A phenylalanine on an exposed helix marked the site studied here, on subunit E of glutamyl-tRNA(Gln) amidotransferase from Carnobacteriaceae. Variants of a 64-residue minibinder were ranked against this site, each compared with the best design so far, termed the baseline. All structures and effects on binding came from computation rather than measurement.

Target sequence: MTIQEQVSKDFIQARKDKDKLKTDVLRIIKSYFDAFKIDNGREMDDKEQVNYLLKEQKQTEEAITFAKEANRADLVEENQAKREIIGAYLPQMMTEAEVTEFLTKKGVPDMVMKDAMKLAMSELNGKAEKRMVSQVVKKLLAK

Starting binder: QSFPEMSPSEQRRLKGDLVAIYEALREEAAGVAFAGDDDDSLAIAMSLLRERDQVRRIIRSLRQ

This is the structural model for those sequences.
Amino acid sequence: MTIQEQVSKDFIQARKDKDKLKTDVLRIIKSYFDAFKIDNGREMDDKEQVNYLLKEQKQTEEAITFAKEANRADLVEENQAKREIIGAYLPQMMTEAEVTEFLTKKGVPDMVMKDAMKLAMSELNGKAEKRMVSQVVKKLLAK
Amino acid sequence: QSFPEMSPSEQRRLKGDLVAIYEALREEAAGVAFAGDDDDSLAIAMSLLRERDQVRRIIRSLRQ
Repeated sequence: MTIQEQVSKDFIQARKDKDKLKTDVLRIIKSYFDAFKIDNGREMDDKEQVNYLLKEQKQTEEAITFAKEANRADLVEENQAKREIIGAYLPQMMTEAEVTEFLTKKGVPDMVMKDAMKLAMSELNGKAEKRMVSQVVKKLLAK
Repeated sequence: QSFPEMSPSEQRRLKGDLVAIYEALREEAAGVAFAGDDDDSLAIAMSLLRERDQVRRIIRSLRQ
């Protein structure tokens, strides 16, 4: 089942559950998919759907940060809920804590930089963000 | 008056207002798309979402 198909199904359920925020968020996502189809004469592919959702998630995270700086707890809570809704459709990426644990288990702290970086990039390709992986390797090797 | 020259309280107020506008535009777009199920309603909803994206650019510029 594609992300687009899952969003459409979940939209129907969110309306039945009278979950206004989830309904609104999913309707907007669906509107982007529909507009793409009208403009391009085809459906978004899986990569395009993920890239759109990542863009929305990044915007939501920026809004959370800005709302915290503004001392607006109401906007923080609303955008945290949106982050969770959008996040349910995104591929699961490893956290910094998970990457640290994985690389420690693989013996990275005892390696030289070249070997540690090669192993980390090879093992975590497509599973974790590359900049974060690089930072964790450097942290594990440095004092 | 530019953003860096504003007092801390003025800066916090503007940040809150921009996020509130960002969310209001999304909510309005969802309402238009829900109320109408035709190409005109979708076009209005997408225009509102483009305005929302402009507010996001402003928010992002104030973060940097």

Both helices of the starting binder closed around that phenylalanine, target Phe66. Further along, they covered a second hydrophobic patch formed by target Ile28 and Tyr32. Charged target residues bordered these patches, including Arg15 and Arg27 at one end and Glu78 and Lys82 along one side.

The first variant carried D37E in the binder's loop, where Asp37 only grazed target Arg27. It scored level with the baseline and was not kept. The longer glutamate brushed both Arg15 and Arg27 of the target, apparently too lightly to matter.

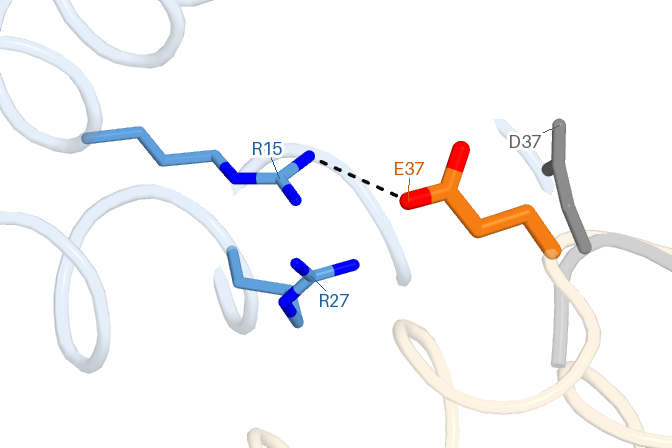
D37E near target Arg15 and Arg27, with the old side chain in gray, the new one in orange and target residues in blue. Only one of the repeated predictions is pictured each time, with dashes for its possible hydrogen bonds; the discussion ignores those that don't recur across predictions.

R52F replaced an arginine in the binder's second helix that hydrogen-bonded to target Tyr32 and formed a salt bridge with Glu56. The substitution was predicted to impair binding severely. No reliable bound structure emerged, but phenylalanine can supply neither polar interaction, which probably accounted for the loss.

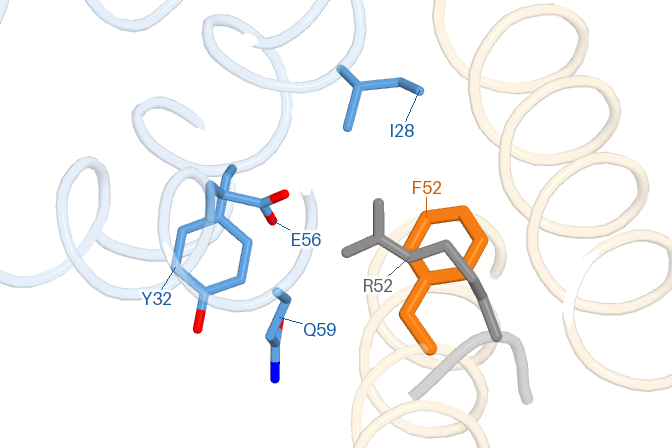
R52F with target Ile28, Tyr32, Glu56 and Gln59.

In the first helix, L18I altered a leucine at the very edge of target Phe66. Predicted binding was essentially unchanged, and the baseline stood. Ile18 rested more fully on the ring, and binder Val19 and Tyr22 reached target Ala67 and Ala63, respectively. The loss of a salt bridge between binder Arg26 and target Glu78 may have offset these gains.

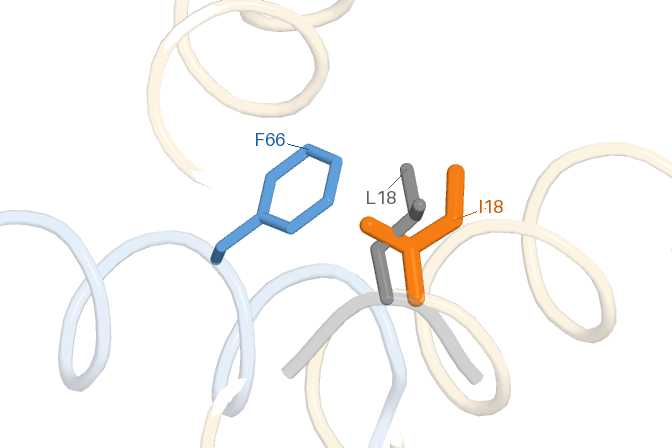
L18I beside target Phe66.

L18F changed the same leucine and was paired with D53Y, at an aspartate in marginal contact with target Tyr32 and Gln59. This variant scored far below the baseline and could not be placed on the target with confidence. Two added aromatic rings may have crowded the interface, although neither substitution was tested alone.

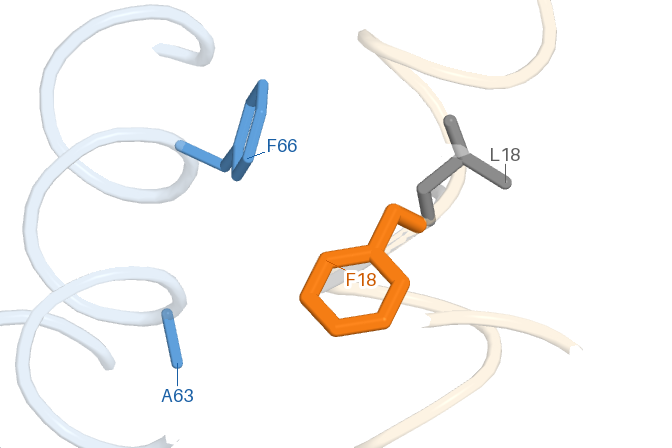
L18F with target Ala63 and Phe66.

F34D exchanged a phenylalanine at the end of the first helix, which lay against target Arg15, for aspartate. The variant outperformed the baseline in silico and replaced it. Binder Asp34 settled against target Arg27 and formed a salt bridge with it, suggesting that this arginine-rich corner suited a polar partner better than a hydrophobic ring.

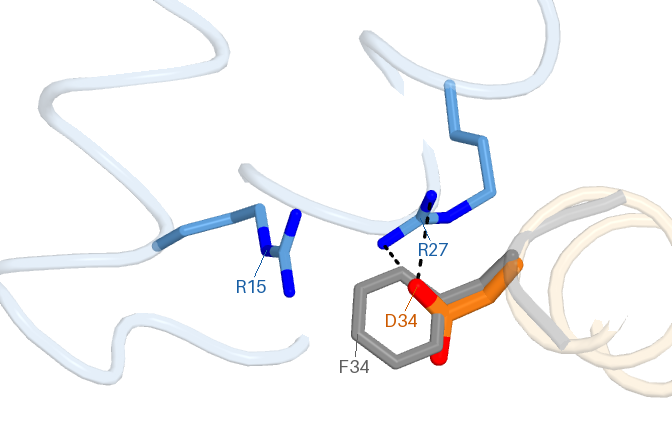
F34D with target Arg15 and Arg27.

A20G removed a binder methyl group that only skimmed target Arg72 and Leu75. It made no clear difference to predicted binding and was set aside. Glycine kept a faint contact with Leu75, consistent with a position that contributed little to the interface.

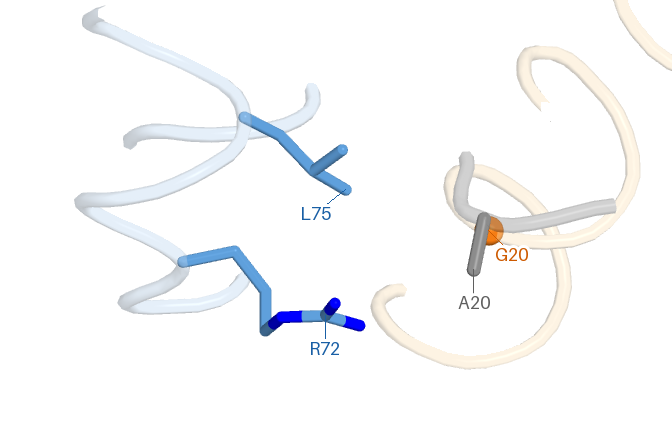
A20G near target Arg72 and Leu75.

The next variant combined A30V, at an alanine resting on target Asp24 and Ile28, with I59L, at an isoleucine against target Phe66. It was expected to be a stronger binder and became the baseline. Both new side chains kept those partners, while binder Tyr22 traded a hydrogen bond to target Gln59 for contact with Ala63, and binder Asp39 reached target Ile38. A closer fit was a plausible cause, but the credit could not be divided between the substitutions.

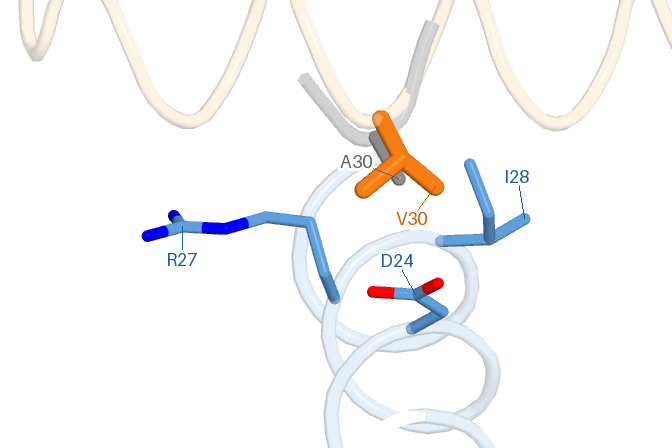
A30V with target Asp24, Arg27 and Ile28.

R26A truncated a first-helix arginine that lay on target Ile28 and paired with Glu78, but also sat near the positive charge of Lys82. The substitution was predicted to improve binding and was carried forward. Ala26 scarcely reached Ile28, and no new contacts appeared. Relief of repulsion or crowding near Lys82 may have outweighed the lost salt bridge.

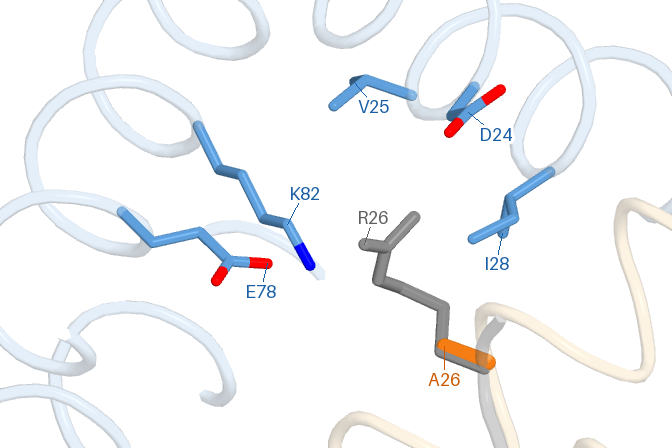
R26A with target Asp24, Val25, Ile28, Glu78 and Lys82.

Near the end of the second helix, R60M replaced an arginine salt-bridged to target Glu62. The variant scored about the same as the baseline, so arginine stayed. Methionine lay against target Glu62 and Phe66, seemingly exchanging a charge pair for packing of similar value.

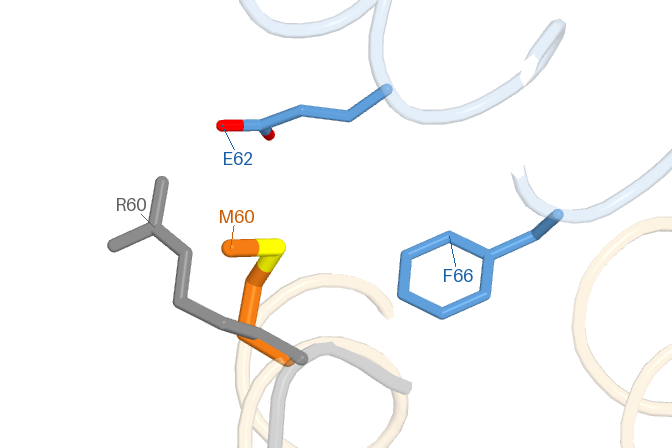
R60M beside target Glu62 and Phe66.

K15E reversed the charge of a lysine paired with target Glu69, while L49V shortened a leucine that covered target Ile28 and Tyr32. Together they underperformed the baseline in silico. Binder Glu15 touched target Phe66 but faced the like charge of Glu69, and binder Val49 kept Ile28 while losing Tyr32. Either the repulsion or the reduced packing could have been responsible.

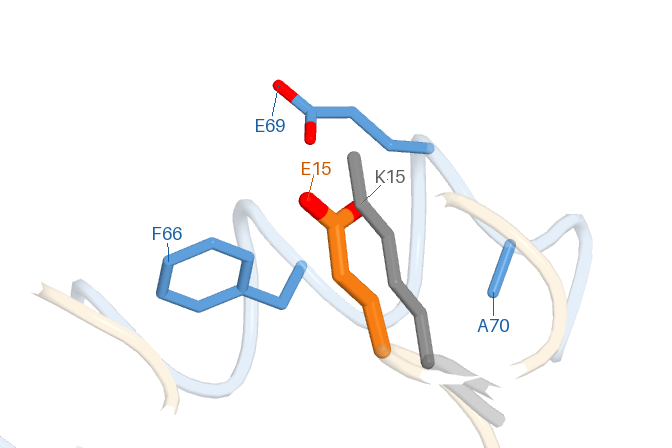
K15E with target Phe66, Glu69 and Ala70.

V19W enlarged a valine nestled among target Phe66, Ala67 and Leu75, and the accompanying A26V enlarged the alanine at the fringe of Ile28. The result was expected to be a much weaker binder. Trp19 contacted target Ala63, Phe66 and Leu75, binder Tyr22 lost its own contact with Ala63, and Val26 still hardly reached the target. The indole may have been too large for its niche, though a cost from A26V could not be excluded.

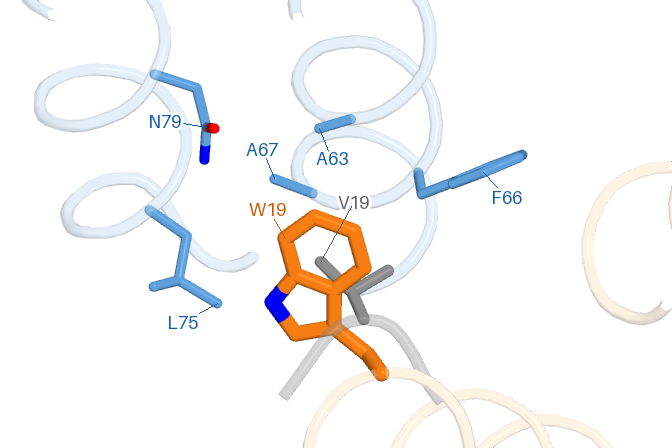
V19W among target Ala63, Phe66, Ala67, Leu75 and Asn79.

L49Y was a single substitution at the leucine spanning target Ile28 and Tyr32. It scored below the baseline. The new tyrosine retained Ile28 but not Tyr32, so leucine's shape probably fitted this patch better than a longer, flat ring.

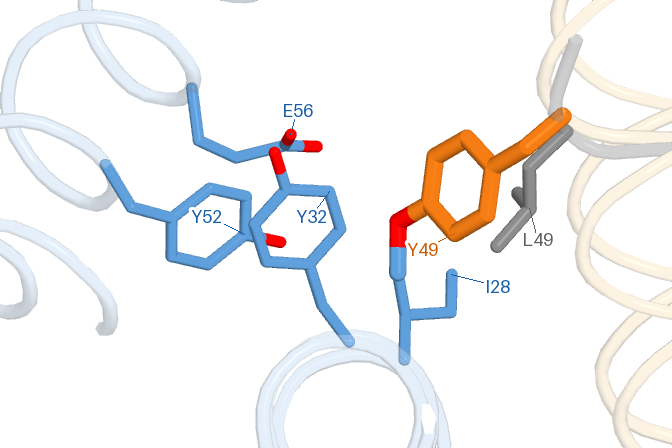
L49Y with target Ile28, Tyr32, Tyr52 and Glu56.

E23N neutralized a glutamate that hydrogen-bonded to target Asn79 and paired with Lys82, but lay close to the acidic Glu78. In the same variant, V30A restored alanine at the position resting on target Asp24, Arg27 and Ile28. The pair was predicted to improve binding and formed the new baseline. Asn23 kept the hydrogen bond and lay against Glu78 without a charge conflict, while Ala30 kept the valine's partners. Binder Glu27 and Asp34 also gained salt bridges to target Lys20 and Arg15, respectively. Removing the repulsion was a likely contributor, but its effect was not isolated.

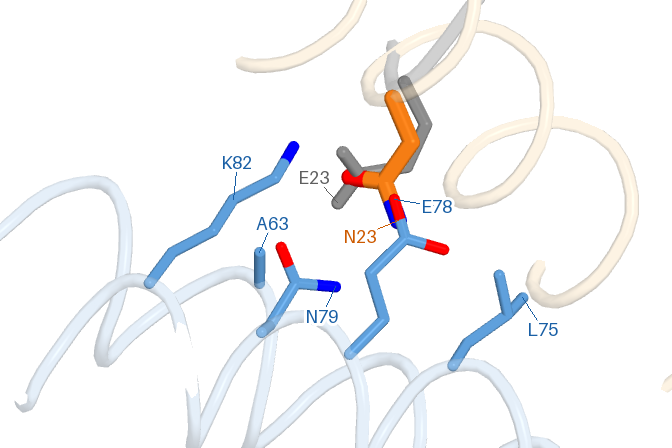
E23N with target Ala63, Leu75, Glu78, Asn79 and Lys82.

N23D then placed an acid at the asparagine contacting target Glu78 and Asn79, alongside L49T at the leucine on target Ile28 and Tyr32. This variant was expected to be a weaker binder. Asp23 held the hydrogen bond and bridged to target Lys82, but brought negative charge back beside Glu78. Thr49 made only a glancing contact with Ile28, and binder Arg52 lost its hydrogen bond to Tyr32. Either substitution, or both, may have caused the decline.

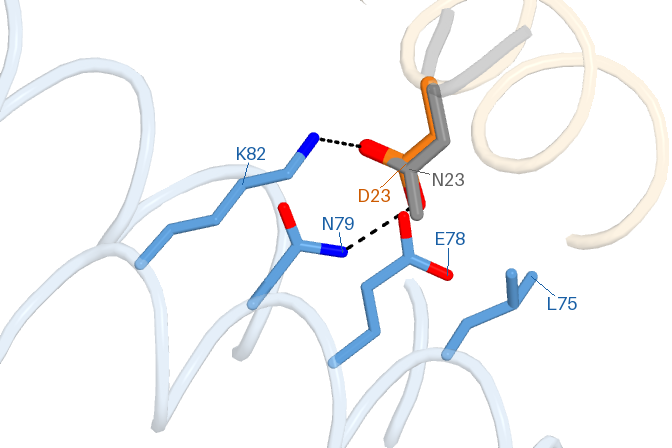
N23D with target Leu75, Glu78, Asn79 and Lys82.

Y22D and L42T put small polar residues in place of a tyrosine touching target Ala63 and a leucine lying across target Ser31, Asp34 and Ala35. The combination fell far below the baseline in silico and gave no dependable binding geometry. Loss of packing on both binder helices was a possible reason, but there were no trustworthy new contacts to support it.

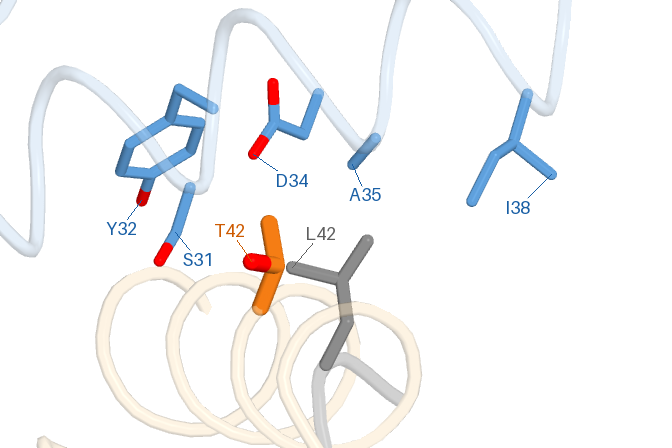
L42T, laid onto the baseline's pose, with target Ser31, Tyr32, Asp34, Ala35 and Ile38.

D34H replaced the binder aspartate that bridged target Arg15 and Arg27. It scored on a par with the baseline and was not adopted. Histidine lay against target Phe11, Thr23 and Arg27 and hydrogen-bonded to Asp24 and Arg27. This corner therefore appeared to accept hydrogen bonds and packing in place of a negative charge.

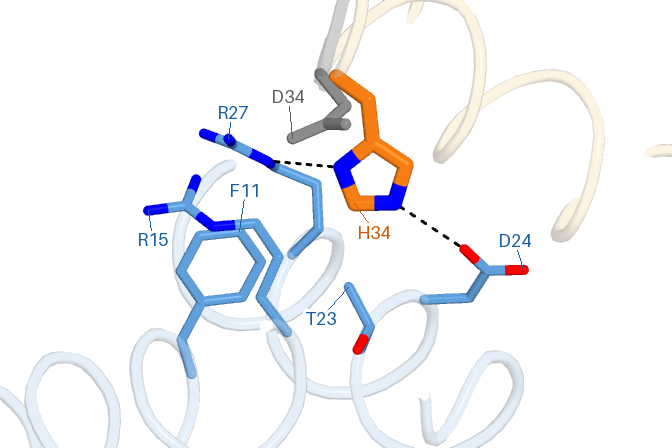
D34H with target Phe11, Arg15, Thr23, Asp24 and Arg27.

Y22R put arginine in place of the tyrosine on target Ala63. Predicted binding changed little, and tyrosine was retained. Arg22 lay along target Gln59 and hydrogen-bonded to it, while binder Asn23 lost its contacts with target Glu78 and Asn79. These changes may have roughly cancelled.

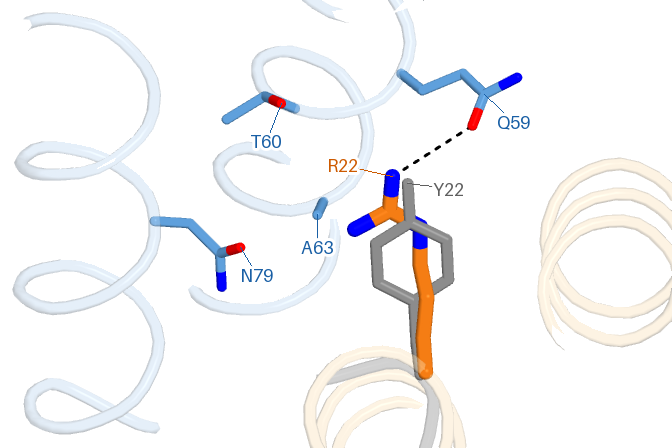
Y22R with target Gln59, Thr60, Ala63 and Asn79.

The best design overall was the baseline established by E23N and V30A. It differed from the start by E23N, R26A, F34D and I59L, scored far above it, and had a confidently modelled interface.

Final binder: QSFPEMSPSEQRRLKGDLVAIYNALAEEAAGVADAGDDDDSLAIAMSLLRERDQVRRILRSLRQ

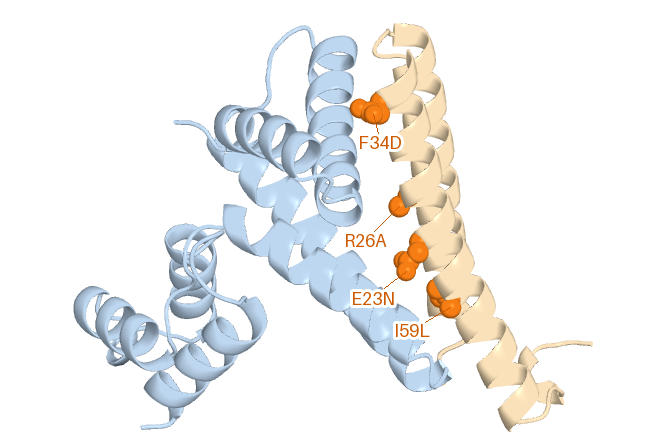
The final complex, with the target in pale blue, the binder in pale orange and side chains that differ from the start as orange spheres.

Taken together, the predictions favored a binder that covered both hydrophobic patches with moderately sized aliphatic side chains: Val19 and Leu59 around target Phe66, and Leu49 across target Ile28 and Tyr32. Binder Leu42 and Met46 extended this surface in the model, although neither was varied alone. Single substitutions gave the clearest support for keeping Leu49 and, especially, Arg52, whose polar tip engaged target Tyr32 and Glu56.

Along the charged border, the predictions favored a small residue at binder position 26 and a polar partner for target Arg27 at position 34, where aspartate and histidine served about equally. Paired substitutions pointed, less firmly, to a neutral hydrogen-bonding residue at position 23. Position 22 accepted tyrosine or arginine, and positions 20, 37 and 60 tolerated the changes tried. The predictions disfavored aromatic replacements at positions 49 and 52. With the caveat that they were tested only in pairs, they also argued against bulky rings at 18, 19 or 53, shortened side chains at 22, 42 or 49, and acids facing target Glu69 or Glu78.